# Fitting a helical minibinder to the surface of PilT

This site on PilT, a twitching motility protein from the PVC group of bacteria, posed a problem of mixed chemistry. Aromatic and aliphatic side chains lay among charged residues, spread over helices and loops. A binder had to cover the nonpolar surface without leaving polar groups cut off from both water and bonding partners.

Target sequence: MAGGFPVRLLLDTSAVLHLAAGSLPPQATDVLRAGTPATISPVTPWELAIKVKGGKLTLPLPPLEYVISLTNRYRLAFSPASLDAPLLCAAADLPLIHRDPFDRILVATAIREQFAIVTPDRTIGSYPGVTTVW

Starting minibinder, 89 residues: SYLAAKLAEPGLTEQQKLHLLMLLFIEKQIERYPEEGKGMPGANENIADLYDYALDSIDVFADEDPAHQAFYDEIRAEVAKQYEEWKNQ

This is the structural model for those sequences.
């Protein structure tokens, strides 16, 4: 955004984990410190639960409890965007630029609701109509 | 497909409907990979990851919905069967 910060942010799961670890890069940190409204998708605690169940991730708390603690600590909100059949169809129809089903849902959400996505994943920025922060 | 027929059944809870929609989303991604993922490195690994996500999600939803274990057992068996068939192609 020329001369300004994005209006609303949507953190992907990696960004949430970076926030918790204190390892967000300067651009993402600056946007959050500027008071830009920051949200987490309701699918994020679900993605974490699946990854923990599958042995691909270890968390210090049960996944939902962990996410709730982060929203309280960092004053984040869950996004009000509904997870409905039209959104899931839009995510399914996205070009196969990114393969992760949860990231595709986030991209579709960001396009519909005009969020900027906080993510370390450069591939997400390749979708038309998507603005990323990192 | 099996998941689409399942979603059309009467009497599903909202949680069951949401999970079936997510599984249908994953199923559509799996169906697109053979054509649209042609020439992409790791296509077989990506399809395997999608089946793993589907099975793990069923376990997560089953843990949170003990009243409907038979529903999740049936879906798990079908997804696992599809995964084994895919592996053996």
């Amino acid at each position: 955004m020329a001369g300004g910060f994005p209006v609303r942010l949507l953190l992907d799961t990696s960004a949430v984990l970076h926030l918790a670890a204190g390892s967000l890069p300067p651009q993402a940190t600056d946007v959050l410190r500027a008071g830009t409204p920051a949200t987490i998708s309701p699918v994020t605690p679900w993605e974490l639960a699946i990854k923990v169940k599958g042995g691909k991730l270890t968390l210090p708390l049960p996944p939902l409890e962990y996410v709730i603690s982060l929203t309280n600590r960092y004053r984040l909100a869950f996004s009000p965007a509904s997870l409905d059949a039209p959104l899931l169809c839009a995510a399914a129809d996205l070009p196969l630029i990114h393969r992760d089903p949860f990231d595709r849902i986030l991209v579709a959400t960001a396009i519909r609701e005009q969020f900027a996505i906080v993510t370390p994943d450069r591939t997400i920025g390749s979708y038309p109509g998507v603005t990323t922060v990192w | 497909s099996y998941l689409a027929a399942k979603l059309a059944e009467p009497g599903l809870t909202e949680q069951q409907k949401l999970h079936l929609l997510m599984l249908l989303f994953i199923e559509k991604q799996i169906e697109r990979y053979p054509e649209e993922g042609k020439g992409m490195p790791g296509a077989n690994e990506n399809i395997a990851d999608l089946y793993d996500y589907a099975l793990d999600s069923i376990d997560v939803f089953a843990d949170e919905d003990p009243a409907h274990q038979a529903f999740y057992d049936e879906i798990r068996a079908e997804v696992a069967k599809q995964y084994e068939e895919w592996k053996n192609q």

Every structure and every effect on binding described here was computed, and none was measured. Each variant was made from the best design so far, called the incumbent, and compared with it. Target residues are labelled as PilT's or the target's, and all others belong to the binder.

## The face of helix 2

The first variant, L21F+F25L+I26V+D56N, was predicted to weaken binding. It reshaped three hydrophobic side chains on helix 2 and removed a negative charge from helix 3. Neither it nor the starting design could be placed reliably on PilT, so contacts offered no explanation. The starting design remained the incumbent.

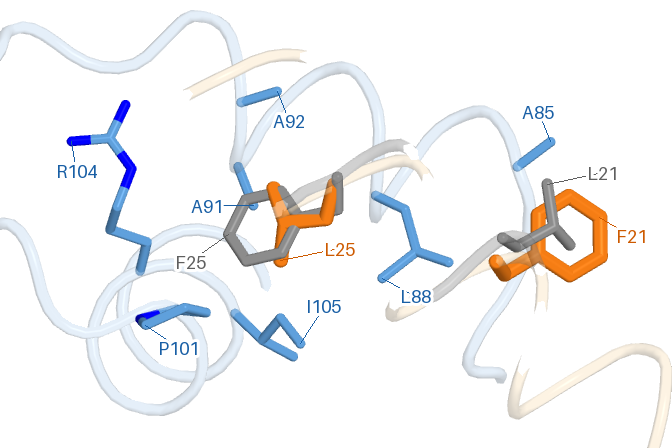
F25L and L21F are shown near PilT A85, L88, A92 and P101, with old side chains in gray, new ones in orange and target residues in blue. These views use one predicted model apiece and draw its polar contacts as dashes; a bond that most other predictions lack is treated as absent in the text.

L18R, on helix 2, produced a large predicted gain in binding. Where the starting design had no dependable placement, this variant settled onto the target, although R18 itself only grazed PilT L83. A charged residue at the rim may have disfavored competing orientations, but so slight a contact did not explain the size of the gain. L18R was carried forward.

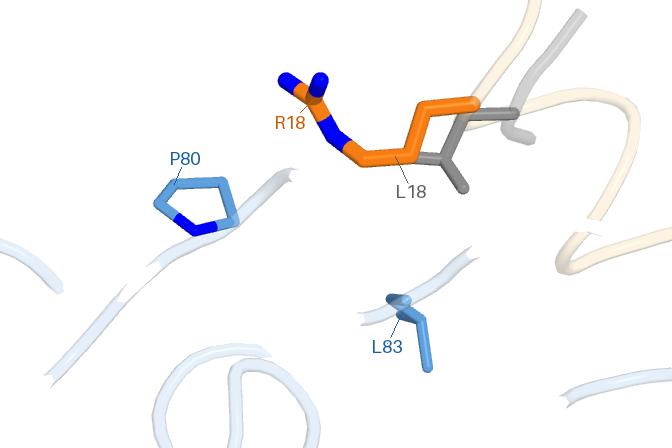
L18R is shown beside PilT P80 and L83.

## Around the target's P101

Q29L+D56L weakened predicted binding. On helix 2, Q29 had hydrogen-bonded to PilT R104, whereas leucine lay against the target's P101 and R104. On helix 3, D56 had rested on PilT I50, and L56 extended that contact to the target's K53 and G54. Binder residues Y53 and S57 also came to rest on PilT I50. A hydrogen bond had been exchanged for broader packing, which did not clearly account for the loss, and the pair was dropped.

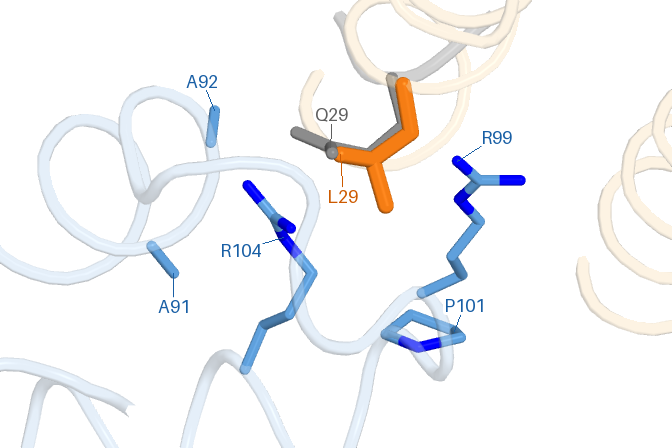
Q29L is shown with PilT A92, R99, P101 and R104.

With F25Y+Y33I, both on helix 2, binding was predicted to strengthen. F25 had occupied a hydrophobic patch formed by PilT L88, A91, A92, P101 and I105. Tyrosine kept all of those contacts and added a hydrogen bond to the backbone of PilT P101. I33 gave up the contact that Y33 had made with the target's L96, while the binder's loop residue M40 gained one with PilT R99.

The new hydroxyl was a plausible source of the gain, since it supplied a polar bond without sacrificing the ring's packing. The mutations were not tested separately, however, and both joined the incumbent.

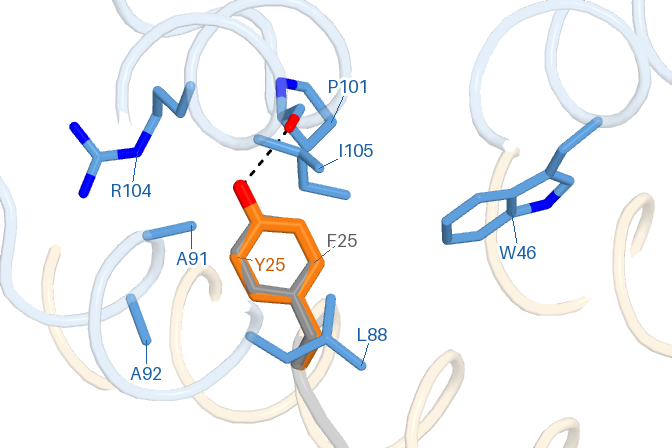
F25Y is shown among PilT L88, A91, A92, P101 and I105.

## Helix 3 and the target's K53

V60I left predicted binding about the same. Valine on helix 3 had contacted PilT A49 and I50, and isoleucine, one carbon larger, also reached the target's K53. The binder's D56 shifted from PilT I50 to that lysine, and the salt bridge to the lysine passed from binder D63 to D59. These exchanges may have balanced out, and the incumbent kept its valine.

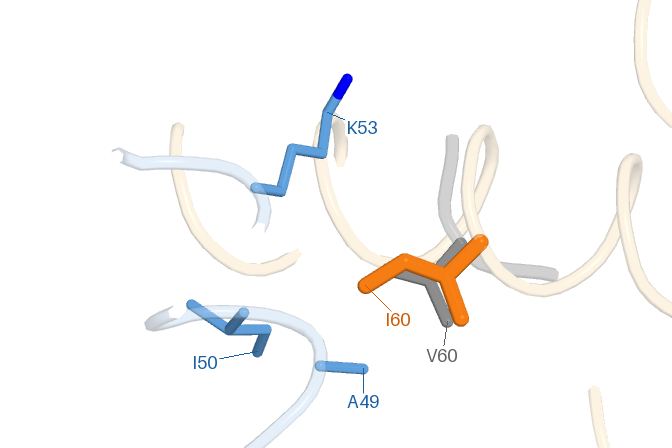
V60I is shown against PilT A49, I50 and K53.

## Helix 2 and the loop that follows it

L21I+R32I was predicted to weaken binding greatly. Both positions lay on helix 2, where L21 had covered PilT A85. R32 had hydrogen-bonded to the backbone of the target's A92 and L94 and leaned on its L96, despite the nearby positive charge of PilT R104. Isoleucine's side chain could form no such bonds, a likely reason why the variant had no reliable placement, though the altered branching at position 21 may also have mattered. It was discarded.

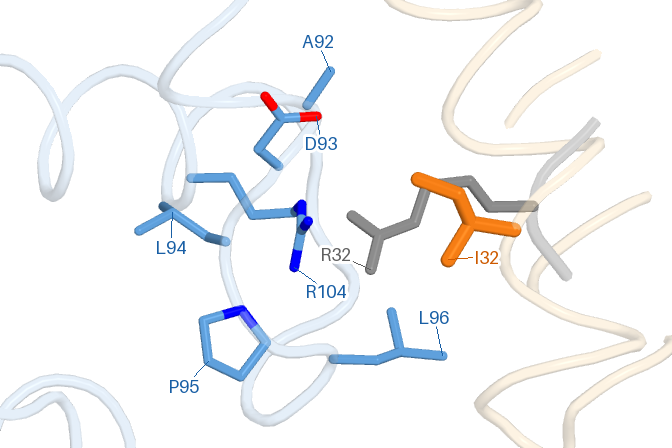
R32I is shown alongside PilT A92, L94, L96 and R104.

A steep fall in predicted binding followed Y25K+E36K, also on helix 2. Y25 had filled the hydrophobic patch and bonded to the backbone of PilT P101, while E36 had only brushed the target's L96. The variant found no convincing position and was set aside. Replacing an aromatic ring with a charge in nonpolar surroundings seemed the likelier cause, although the pair did not isolate it.

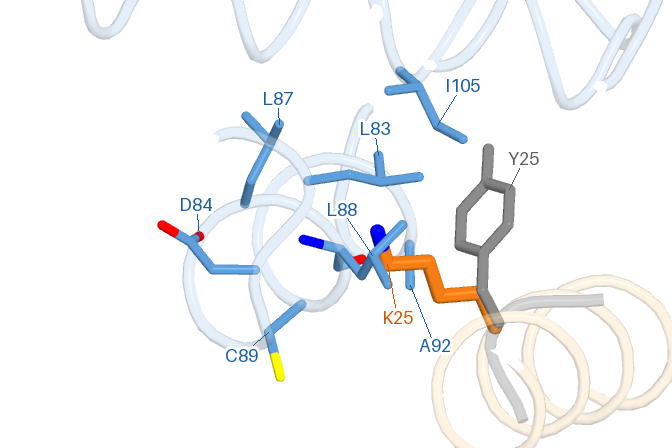
Y25K is shown near PilT L83, L88, A92 and I105, with the variant superimposed on the incumbent's pose.

M22V+G42Y made no appreciable difference to predicted binding. On helix 2, valine retained methionine's contacts with PilT W46 and L83. In the loop, G42 had skimmed the target's R99, and tyrosine found no lasting partner. Elsewhere, N46 switched from packing against PilT R99 to hydrogen-bonding with it, Y53 bonded to PilT D100, and R18 met PilT P80. These gains may have been offset as I26 left the target's W46 and M40 left its R99. Neither mutation was kept.

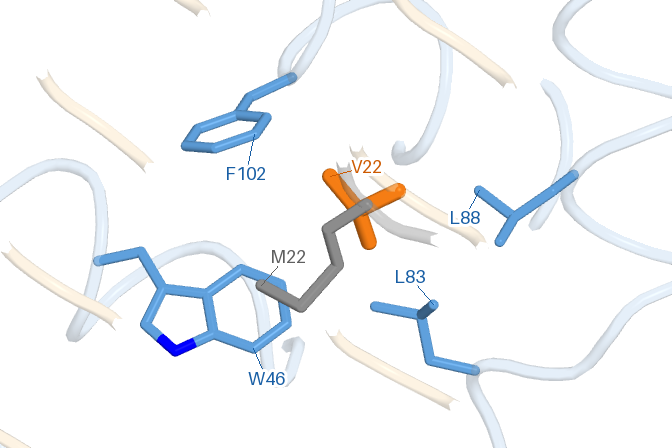
M22V is shown with PilT W46, L83, L88 and F102.

## Around the target's W46

For I26K+L50V+V60I+D63A, the prediction was much weaker binding. I26 on helix 2 had lain against PilT W46. On helix 3, L50 had covered the target's P101, V60 had met its A49 and I50, and D63 had formed a salt bridge with its K53. The variant could not be placed with confidence and was rejected. Because V60I alone had been neutral, suspicion fell on the charge beside the tryptophan, the shorter side chain at position 50 or the missing carboxylate.

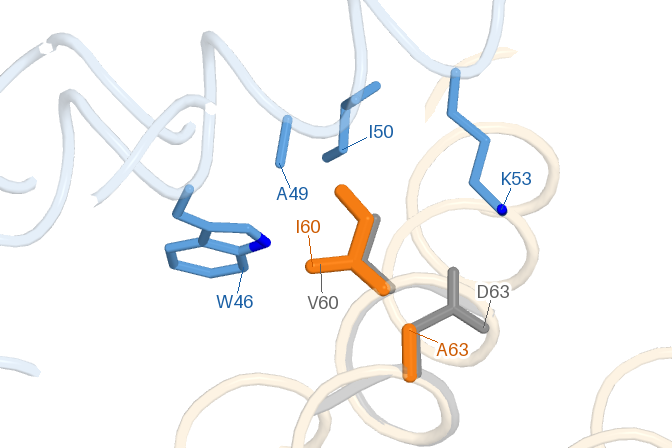
V60I and D63A are shown near PilT W46, A49, I50 and K53, with the variant superimposed on the incumbent's pose.

K28F+E36Y+G42A+S57V sharply weakened predicted binding. On helix 3, S57 had hydrogen-bonded to PilT W46, but valine, lacking a hydroxyl, merely grazed the target's I50 and F102. On helix 2, F28 lost most of lysine's contact with PilT A92, while Y36 sat more fully on PilT L96. The loop's A42 lost glycine's faint contact with the target's R99.

Neighbors shifted too. L21 gained PilT D84 and L88, M22 moved from PilT L83 to F102, I26 left PilT W46, and R32 lost its bond to the backbone of PilT L94. The new packing apparently could not replace the lost interactions, and the incumbent stood.

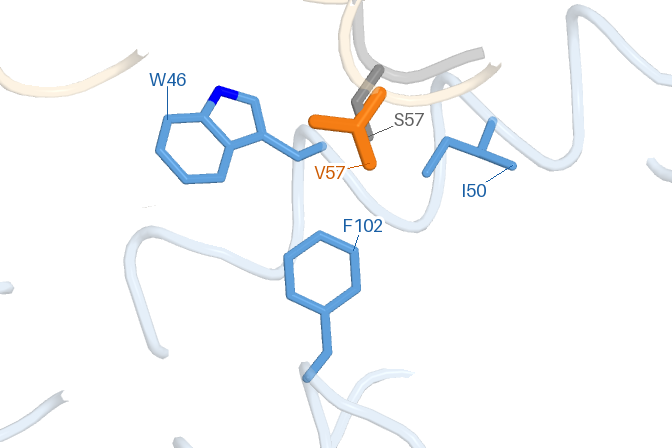
S57V is shown beside PilT W46, I50 and F102.

Binding was predicted to be far weaker with L21A+M22F+K28Q+P41Q. On helix 2, A21 gave up PilT A85 and only brushed its L88, and Q28 scarcely reached its A92. F22 kept PilT W46 but traded the target's L83 for its F102 and I105. In the loop, Q41 lost the backbone hydrogen bond from P41 to PilT R99.

H19 gained contact with PilT W46, but S57 lost its bond to that residue and I26 moved off it to PilT P101. R32 slid from the target's L96 to its D93. Such widespread changes suggested a less favorable seating of the binder, and none of the mutations was retained.

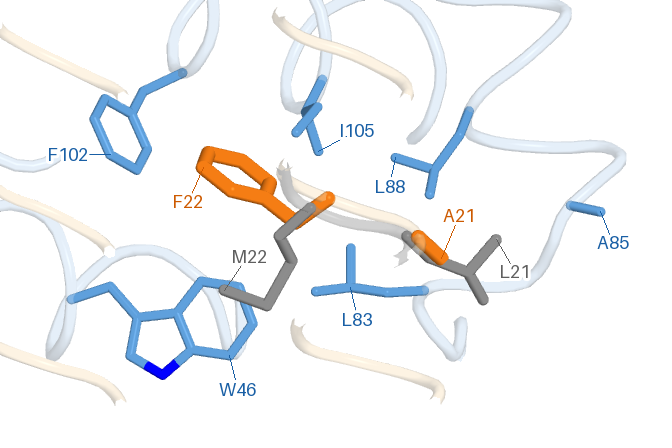
M22F and L21A are shown with PilT W46, L83, A85, L88, F102 and I105.

## Helix 1

Y2W had essentially no effect on predicted binding. Neither tyrosine nor tryptophan at this helix 1 position made lasting contact with PilT, so the larger ring presumably had nothing to cover. It was not adopted.

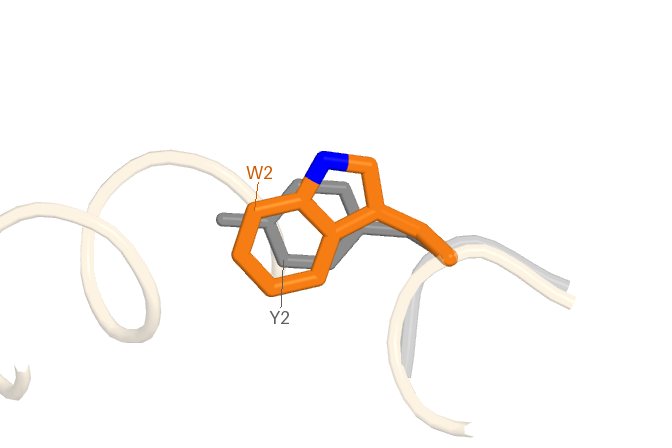
Y2W is shown with no target residue close enough to be drawn.

## Where helices 2 and 3 meet the target

Q29L+Y53D+V60I+D63E was predicted to strengthen binding. On helix 2, L29 again replaced a hydrogen bond to PilT R104 with packing against the target's P101 and R104. On helix 3, Y53 had covered PilT P101 and F102, whereas aspartate only skimmed those residues and PilT I50. I60 added the target's K53 to its contacts. E63 let go of that lysine, while the binder's D59 took over the salt bridge and its D56 packed alongside.

Q29L had earlier been part of a losing pair and V60I had been neutral, so the gain may have depended on the combination or on the two new mutations. The contacts did not settle which. All four entered the incumbent.

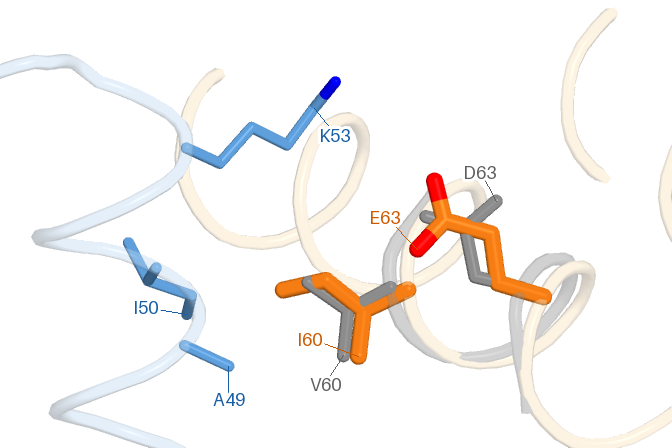
V60I and D63E are shown against PilT A49, I50 and K53.

The single mutation Y25W caused a large drop in predicted binding. Tyrosine on helix 2 had fitted among PilT L88, A91, A92, P101 and I105, but with tryptophan the binder had no reliable placement. Since phenylalanine had also been accommodated here, the bulk of the double ring probably mattered beyond the loss of the hydroxyl. Y25 stayed.

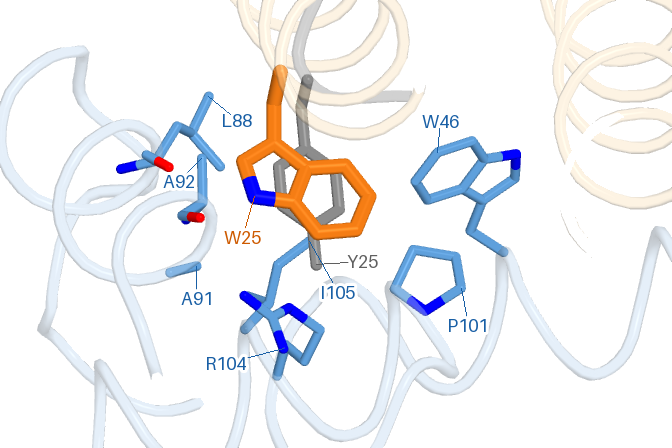
Y25W is shown among PilT L88, A91, A92, P101 and I105.

Predicted binding held roughly steady with M40E+D56L. Loop position 40 only brushed PilT R99 as either methionine or glutamate. On helix 3, L56 kept aspartate's contacts with the target's I50 and K53 and added its G54. The salt bridge to PilT K53 passed from binder D59 to E63, and P41 lost its backbone bond to PilT R99. Gains and losses may have cancelled, and the incumbent was unchanged.

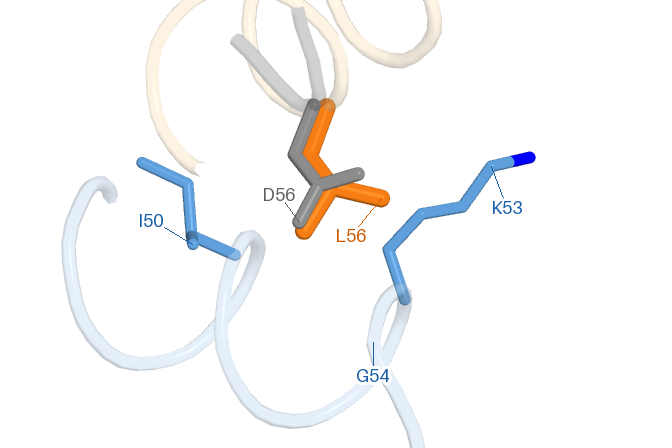
D56L is shown beside PilT I50, K53 and G54.

## Along helices 1 and 2

M22K+E36K, both on helix 2, neither strengthened nor weakened predicted binding to any clear degree. K22 held on to PilT W46 but lost its L83, K36 lost glutamate's contact with PilT L96, and L29 gained PilT A92. Lysine's long hydrocarbon stem may have stood in for methionine. The pair was not kept, but the tolerance of E36K here supported Y25K as the cause of the earlier loss.

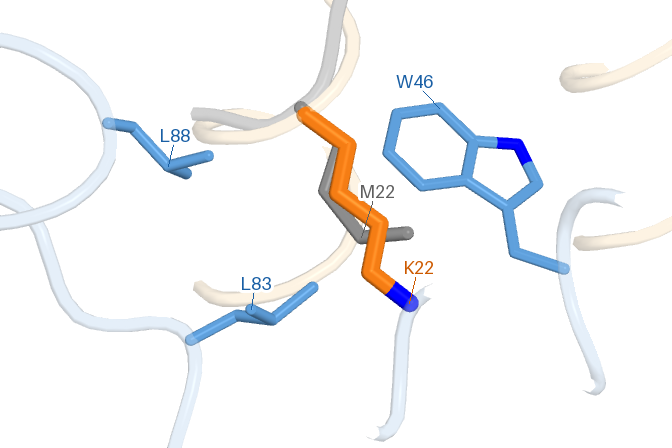
M22K is shown with PilT W46, L83 and L88.

A4E left predicted binding much as it was. This helix 1 position had no persistent contact with PilT before or after, so the added charge probably met only solvent. The mutation was not carried forward.

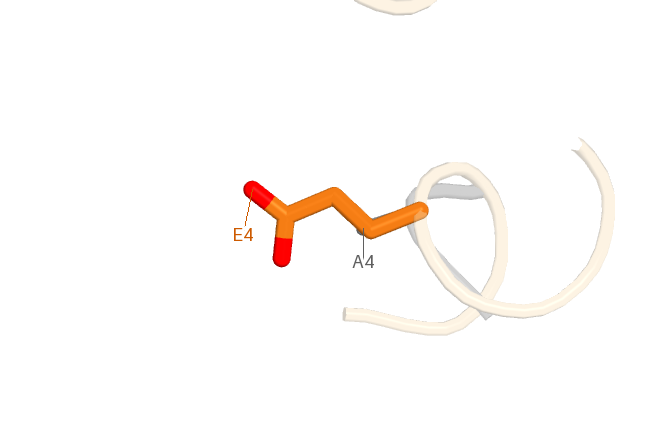
A4E is shown with no target residue near enough to appear.

## What the site asks of a binder

The best design overall was L18R+F25Y+Q29L+Y33I+Y53D+V60I+D63E. It had a confidently modelled interface and was predicted to bind far more strongly than the starting design.

Final sequence: SYLAAKLAEPGLTEQQKRHLLMLLYIEKLIERIPEEGKGMPGANENIADLYDDALDSIDIFAEEDPAHQAFYDEIRAEVAKQYEEWKNQ

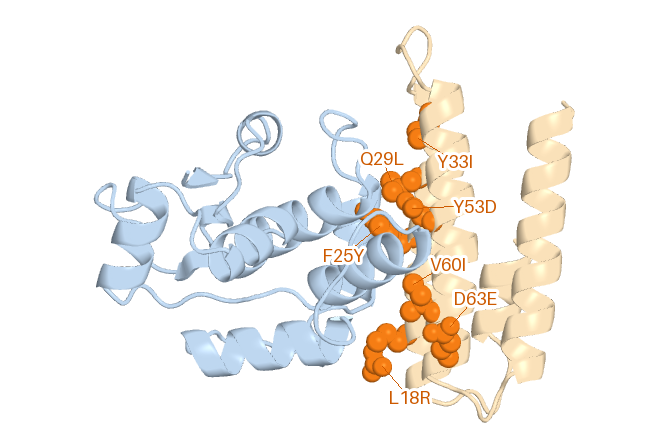
The final complex is shown with PilT in pale blue, the binder in pale orange and the side chains that differ from the start as orange spheres.

On helix 2, the predictions favored a single aromatic ring at position 25, with tyrosine both filling the hydrophobic patch and bonding to the backbone of PilT P101. Aliphatic L21, I26 and L29 surrounded it, and R32 bonded to the backbone of the target's A92 and L94. Arginine at rim position 18 was the only mutation shown to help on its own.

In the loop, the favored design met PilT R99 through the P41 backbone and polar N46. On helix 3, it set L50 on PilT P101, a small hydroxyl (S57) and a ring (F61) against PilT W46, and a branched hydrophobic residue at position 60 on PilT A49 and I50. A carboxylate at either position 59 or 63 could pair with the target's K53.

The predictions argued against tryptophan at position 25. Less directly, because these changes came in groups, they also disfavored lysine at 25 or 26, removal of the hydrogen-bonding side chains at 32 or 57, and shrinking 21 while enlarging 22. Position 22 otherwise accepted valine or lysine, and the mutations tried on helix 1 offered no predicted benefit.